# Designing an antibody Fv against a cyanobacterial DUF4926 protein

The target is a DUF4926 domain-containing protein from Cyanophyceae: MNDIKLHDIVALTENMKIPQFMTYKEIILPRGQVGTVVENYEQGKAFEVEFANKNGQTYALISLELEKLMLLHTD

The starting Fv is: VH: QVQLVQSGAEVKKPGASVKVSCKGSGYTFTDFLMHWVRQAPGQRLEWIGEIDPGDGETKYNQKFKGRVTLTVDISASTAYMELSSLRSEDTAVYYCARPTGQSPLGIWGQGTLVTVSS VL: DVVMTQSPLSLPVTPGEPASISCRSSQSLKREGLYQSLNWYLQKPGQSPQLLIYGAFKRASGVPDRFSGSGSGTDFTLKISRVEAEDVGVYYCMQDLESPFTFGQGTKVEIK

Backbone model:
Amino acid sequence: MNDIKLHDIVALTENMKIPQFMTYKEIILPRGQVGTVVENYEQGKAFEVEFANKNGQTYALISLELEKLMLLHTD
Amino acid sequence: QVQLVQSGAEVKKPGASVKVSCKGSGYTFTDFLMHWVRQAPGQRLEWIGEIDPGDGETKYNQKFKGRVTLTVDISASTAYMELSSLRSEDTAVYYCARPTGQSPLGIWGQGTLVTVSS
Amino acid sequence: DVVMTQSPLSLPVTPGEPASISCRSSQSLKREGLYQSLNWYLQKPGQSPQLLIYGAFKRASGVPDRFSGSGSGTDFTLKISRVEAEDVGVYYCMQDLESPFTFGQGTKVEIK
């Protein structure tokens, strides 16, 4: 049973080399980088996660396995 | 609209070189990698390499390293692939391709037929 | 290099019937938690390849919902629920996990 759902705020559990949104250049997202879940897959085993800069511009939009994500409680 | 328009067909003799161009329009040329892929008659598609137009960095398929050179002309929004020491087995359609947010090879040029014959 | 193997290599179809194409990779297409570095392309006669499916199962923009992808790890499938005449051409799987990007042999779909 997983606790992560659509629209949750999550953090990466480790450094990840990922393709940058639209450009597809490789970039490194650090452990702890915060993103938003925008889709779920395989009944919560994988998620589409959006990473945006402070201007709201998406710089990564990637599908990640549950094990690479930590749920953040942000109230 | 995003378009990749390639130069016309080429006929070359063995030992010569060919330079294929790919002009990008409808987007910021330096924001996206440019990839090159070829398809010989009856063969599968082969990735040749990529270039980052922003800094000129390249990555080549080892199969072609030493014979292929990828370059860009930023002011013309144009990428080039030059293949040297041509052989008959280099006869193929050569494509440029650009990423989308969906795939590294999301948008393709129309292809350029290069025929190598004696 | 990652070897991509498709089957069948030739697939004669009757319009209105389903079609299924298999792609197998020589190694897992997951990378450090990234989900599925597998793409499907259609190359219609006389045209450039066009993206159908990315991330193993996600339809590219404008692709009809009769196309679907599935699978994970090393085994992947493209399905066409009801083949139409405009679906003829050669289908390729491609991995983008690591350079060089590599393609399957192609599956030629044609009306029988």

Numbering is sequential along each chain. H: and L: mark the antibody's heavy and light chains, and target residues have no prefix. All structures and binding outcomes here are computational predictions, not measurements.

## The site

In the starting model, H:F32, H:L33, H:P99 and H:P104 lie against the target stretch from M22 to K25, and H:D52 forms a salt bridge with K25. CDR-L1 meets S63 and E65, while L:K58 touches Y41, pairs with E48 and hydrogen-bonds to S63. Each trial mutates the incumbent, the best design so far, and is compared with it.

## Trial 1: H:G101R

H:G101 in CDR-H3 grazes F21, M22 and Y24. With arginine there, predicted binding is reduced. No reliable pose emerges, so perhaps the loop, in this setting, cannot accommodate a large side chain.

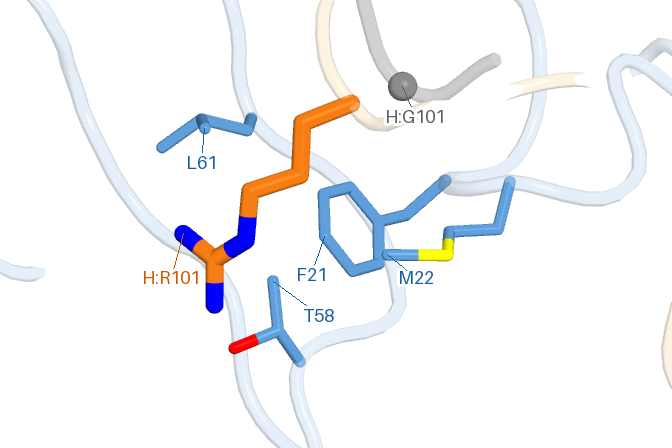
H:G101R with F21, M22 and L61, showing the old residue in gray, the new in orange and target residues in blue. In every panel, a dashed line is a polar contact in that particular model; a bond that most other predictions lack is treated as absent in the text.

## Trial 2: H:R98Y

H:R98, at the base of CDR-H3, only brushes M22. The tyrosine variant underperforms in silico and has no dependable pose. So faint a contact explains little, and the arginine may instead support the loop's shape.

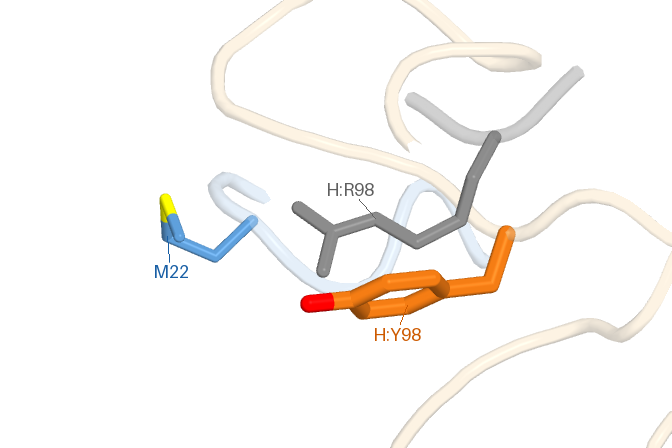
H:R98Y beside target M22.

## Trial 3: H:F32Y + H:T100D + H:G101A + L:R31F

H:F32 rests on M22 and T23, H:T100 and H:G101 skim that same stretch, and L:R31 has no lasting contact. The modelled interface deteriorates, leaving the start as incumbent. The pose is uncertain, and no single mutation can be blamed.

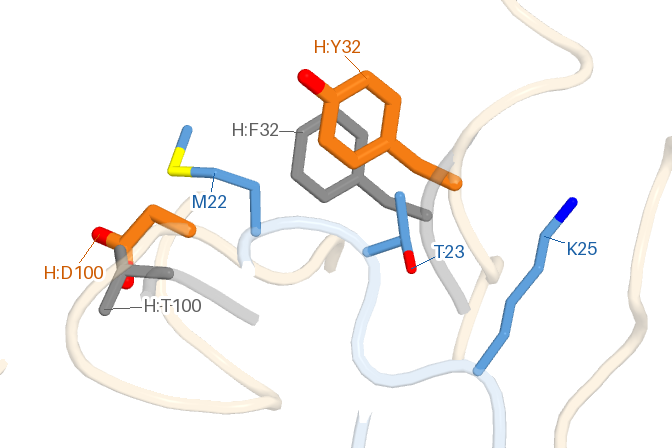
H:F32Y and H:T100D with M22, T23 and K25.

## Trial 4: H:T100D + H:G101R + L:E32D + L:Y35N

Both heavy-chain residues touch the target lightly, as L:E32 does at M16 and K68. L:Y35 lies against E42, A46 and S63, hydrogen-bonding to E42 and the S63 backbone. Predicted binding is improved, and all four mutations carry forward.

H:R101 now leans on F21, while H:D100 has no stable contact. L:D32 touches M16 and bonds to the K17 backbone, and both L:N35 and its neighbor L:L34 bond to the S63 backbone. Shorter side chains may let CDR-L1 settle against the target's strands, though their effect is not isolated. H:G101R, unfavorable alone, is acceptable in this company.

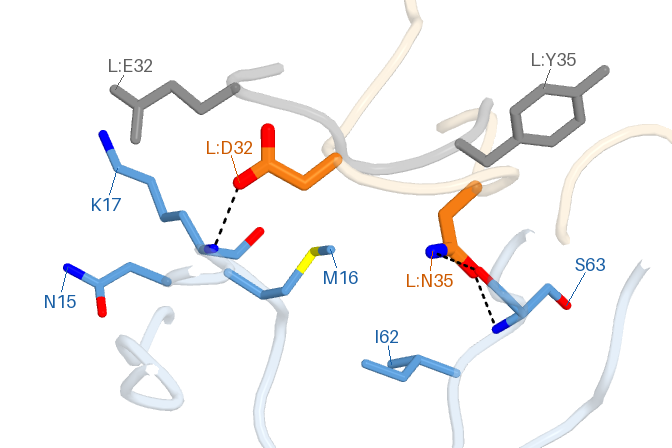
L:Y35N and L:E32D with M16, K17, I62 and S63, the old binder superposed on the new pose.

## Trial 5: H:P104V + L:R31V + L:D32Q + L:L34Y

H:P104 sits against Y24, and L:R31 touches P19 and forms a salt bridge with E26. L:D32 holds M16 and K17, and L:L34 lies along S63 and E65. The variant underperforms badly in silico, with no credible pose. Several contacts are disturbed at once, so the cause is unresolved.

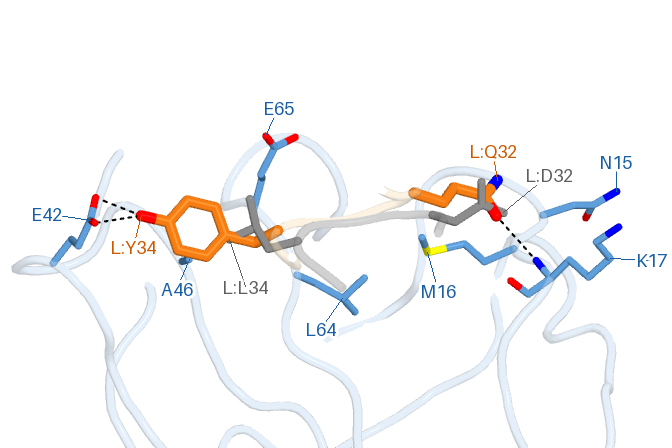
L:L34Y and L:D32Q with M16, K17, L64 and E65.

## Trial 6: L:D96M

L:D96 in CDR-L3 touches Y24 and hydrogen-bonds to it. Methionine reduces predicted binding and leaves the placement uncertain. It probably cannot replace a polar contact that this incumbent relies on.

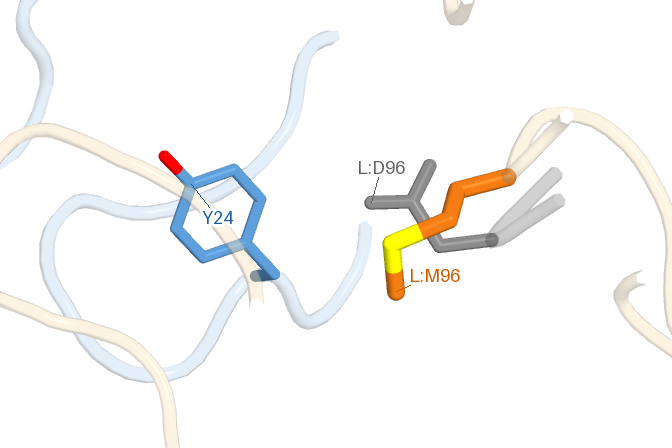
L:D96M next to Y24.

## Trial 7: L:R31H

L:R31 spans P19 and E26. With histidine, the modelled interface deteriorates sharply and no clear pose remains. Shorter and mostly neutral, histidine is unlikely to preserve the salt bridge.

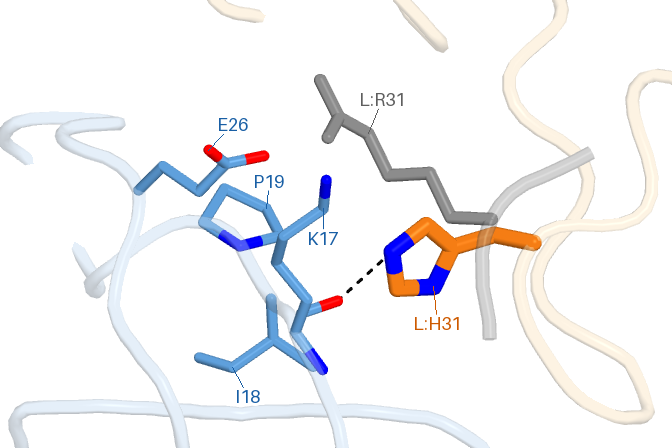
L:R31H with K17, I18, P19 and E26.

## Trial 8: L:R31K

Lysine retains the positive charge that L:R31 presents to E26 beside P19. Predicted binding is greatly reduced, again without a trustworthy pose. Charge alone seems insufficient, and arginine's reach or flat guanidinium group may matter.

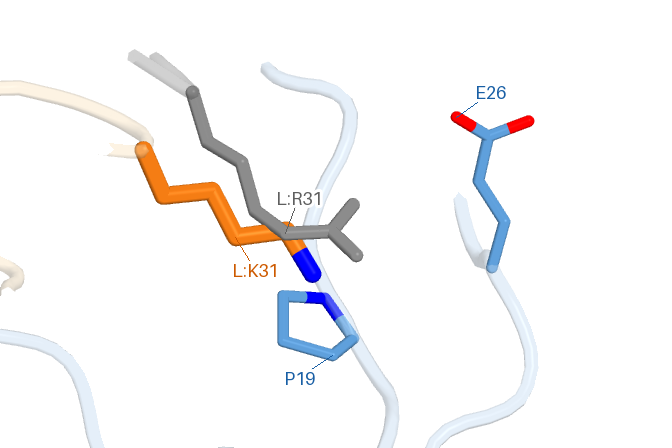
L:R31K with P19 and E26.

## Trial 9: H:R101K

The same exchange is made at H:R101, which rests on F21. Predicted binding is essentially unchanged, and the incumbent keeps arginine. Lysine only grazes F21 and M22, suggesting that close packing here contributes little.

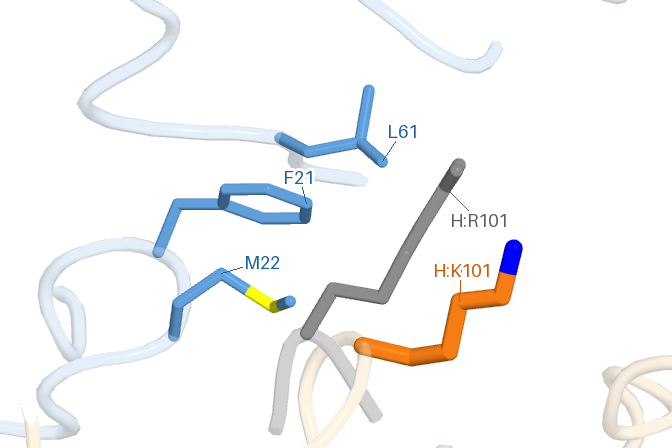
H:R101K with F21, M22 and L61.

## Trial 10: L:R31Y

A neutral aromatic ring replaces the arginine that touches P19 and pairs with E26. This variant outperforms the incumbent in silico and succeeds it.

L:Y31 lies across K17, I18, P19 and E26, and this broader packing plausibly outweighs the lost salt bridge. Y24 also changes partners, gaining hydrogen bonds from the backbone of H:D100, H:Q102 and H:S103 while losing its bond to L:D96. The related phenylalanine in trial 3 came with other mutations on a different background, so it does not tell us whether the hydroxyl matters.

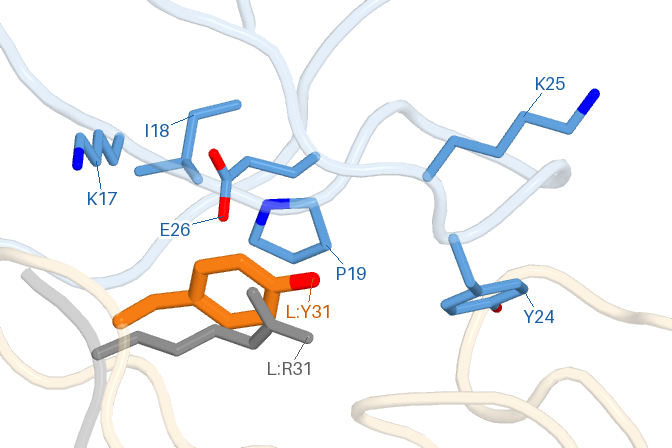
L:R31Y with K17, I18, P19, Y24 and E26.

## Trial 11: H:S103V

H:S103 bonds to Y24 through its backbone. Valine causes a large drop in predicted binding, and the complex has no settled pose. A β-branched side chain may distort the turn that presents this backbone.

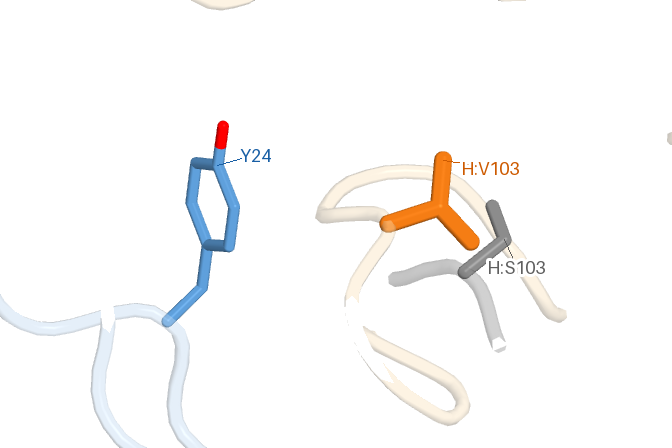
H:S103V beside Y24.

## Trial 12: H:D100E + H:R101K + H:G106A + L:Y31L

H:D100 and H:R101 offer backbone bonds to Y24, with H:R101 also touching F21. H:G106 has no persistent contact, and L:Y31 covers the patch around P19. The modelled interface deteriorates severely, leaving no reliable pose. Losing the ring or reshaping CDR-H3 could each be responsible, while H:R101K was neutral on an earlier incumbent.

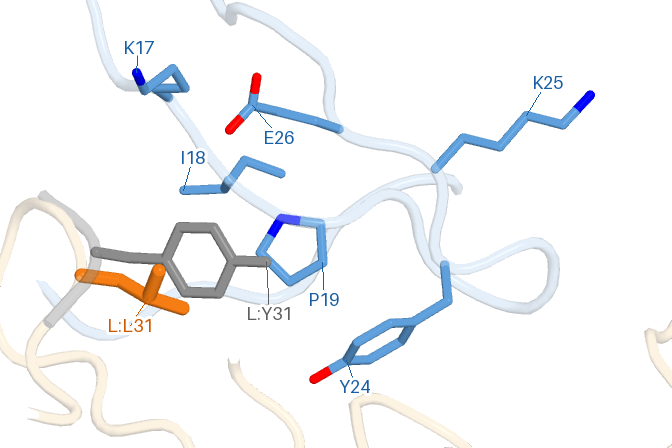
L:Y31L with K17, I18, P19 and E26.

## Trial 13: H:D100S + L:Y31K + L:G33A + L:D96F

H:D100 bonds to Y24, and L:Y31 covers K17 to P19 and E26. L:G33 skims M16 and S63 to E65, and L:D96 now merely brushes Y24. In silico, the combination underperforms by a wide margin.

The pose shifts. L:K31 and L:A33 make no lasting contact, L:D32 loses its hold on M16 and K17, and H:S100 only grazes F21 and Y24. L:F96 does meet Y24, L:L34 reaches L64 and H:R101 pairs with target E50, but these gains apparently cannot offset the losses.

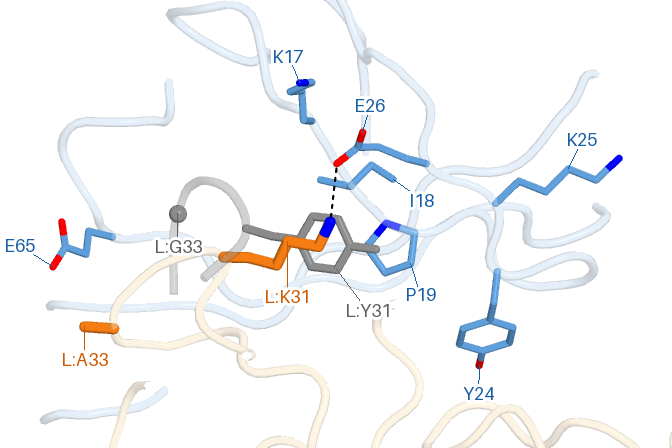
L:Y31K and L:G33A with K17, P19, E26 and E65.

## Trial 14: H:D100A

H:D100 contacts Y24 through its backbone, which alanine also has. Predicted binding is greatly reduced, with no convincing pose. The contacts do not explain this, but the aspartate side chain may stabilize the loop from within.

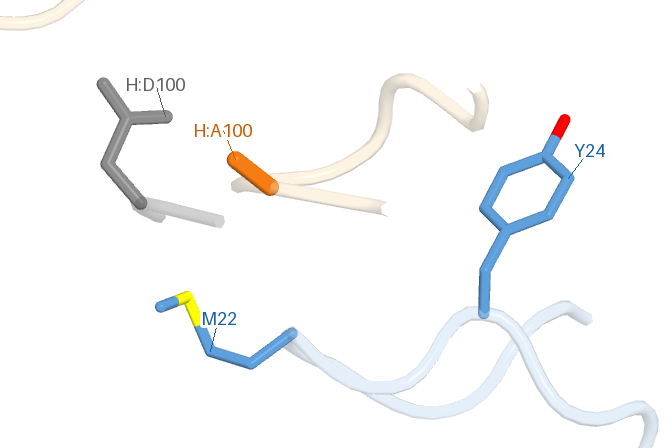
H:D100A with M22 and Y24.

## Trial 15: L:D96Y

L:D96 retains only a glancing contact with Y24. With tyrosine, the modelled interface improves, and the mutation is kept.

L:Y96 presses against Y24, as does H:P99, and L:L34 gains contact with L64. Unlike in trial 6, the aspartate has no hydrogen bond to Y24 to lose, which may free this position for aromatic packing.

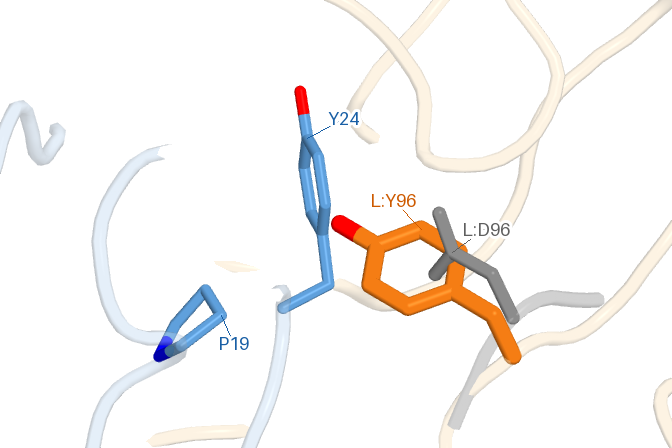
L:D96Y with P19 and Y24.

## The resulting design

The best design carries H:T100D + H:G101R + L:R31Y + L:E32D + L:Y35N + L:D96Y. It far outperforms the start in silico, and its interface is predicted with confidence.

Its sequence is: VH: QVQLVQSGAEVKKPGASVKVSCKGSGYTFTDFLMHWVRQAPGQRLEWIGEIDPGDGETKYNQKFKGRVTLTVDISASTAYMELSSLRSEDTAVYYCARPDRQSPLGIWGQGTLVTVSS VL: DVVMTQSPLSLPVTPGEPASISCRSSQSLKYDGLNQSLNWYLQKPGQSPQLLIYGAFKRASGVPDRFSGSGSGTDFTLKISRVEAEDVGVYYCMQYLESPFTFGQGTKVEIK

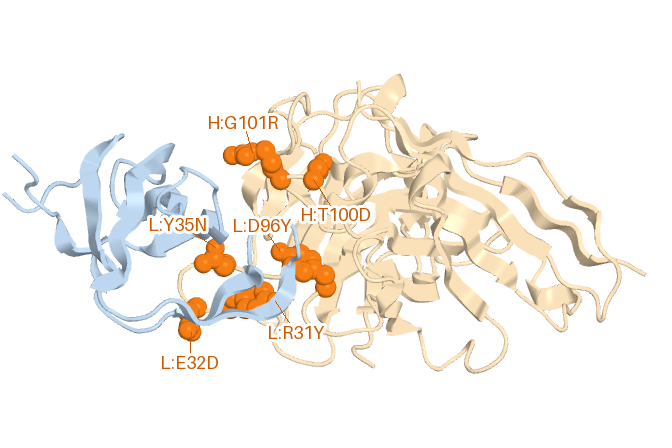
The final complex, with the target pale blue, the binder pale orange and side chains that differ from the start as orange spheres.

## What this target wants

The predictions favor enclosing Y24 with the backbone of H:D100 through H:S103 and the rings of H:P99, H:P104 and L:Y96. They favor keeping aspartate at H:100 and serine at H:103, where alanine and valine respectively are costly even though the contacts use backbone atoms. H:F32 covers M22, and H:101, beside F21, accepted arginine or lysine where the two were compared directly.

On the light chain, the models prefer tyrosine at L:31 over the P19 patch and disfavor histidine or lysine there. The short polar L:D32 and L:N35, introduced together, join L:L34 in bonding to the target backbone at K17 and S63, while L:K58 keeps its salt bridge with E48. The predictions argue against giving up such contacts, and against assuming that a substitution will behave the same way once its neighbors have changed.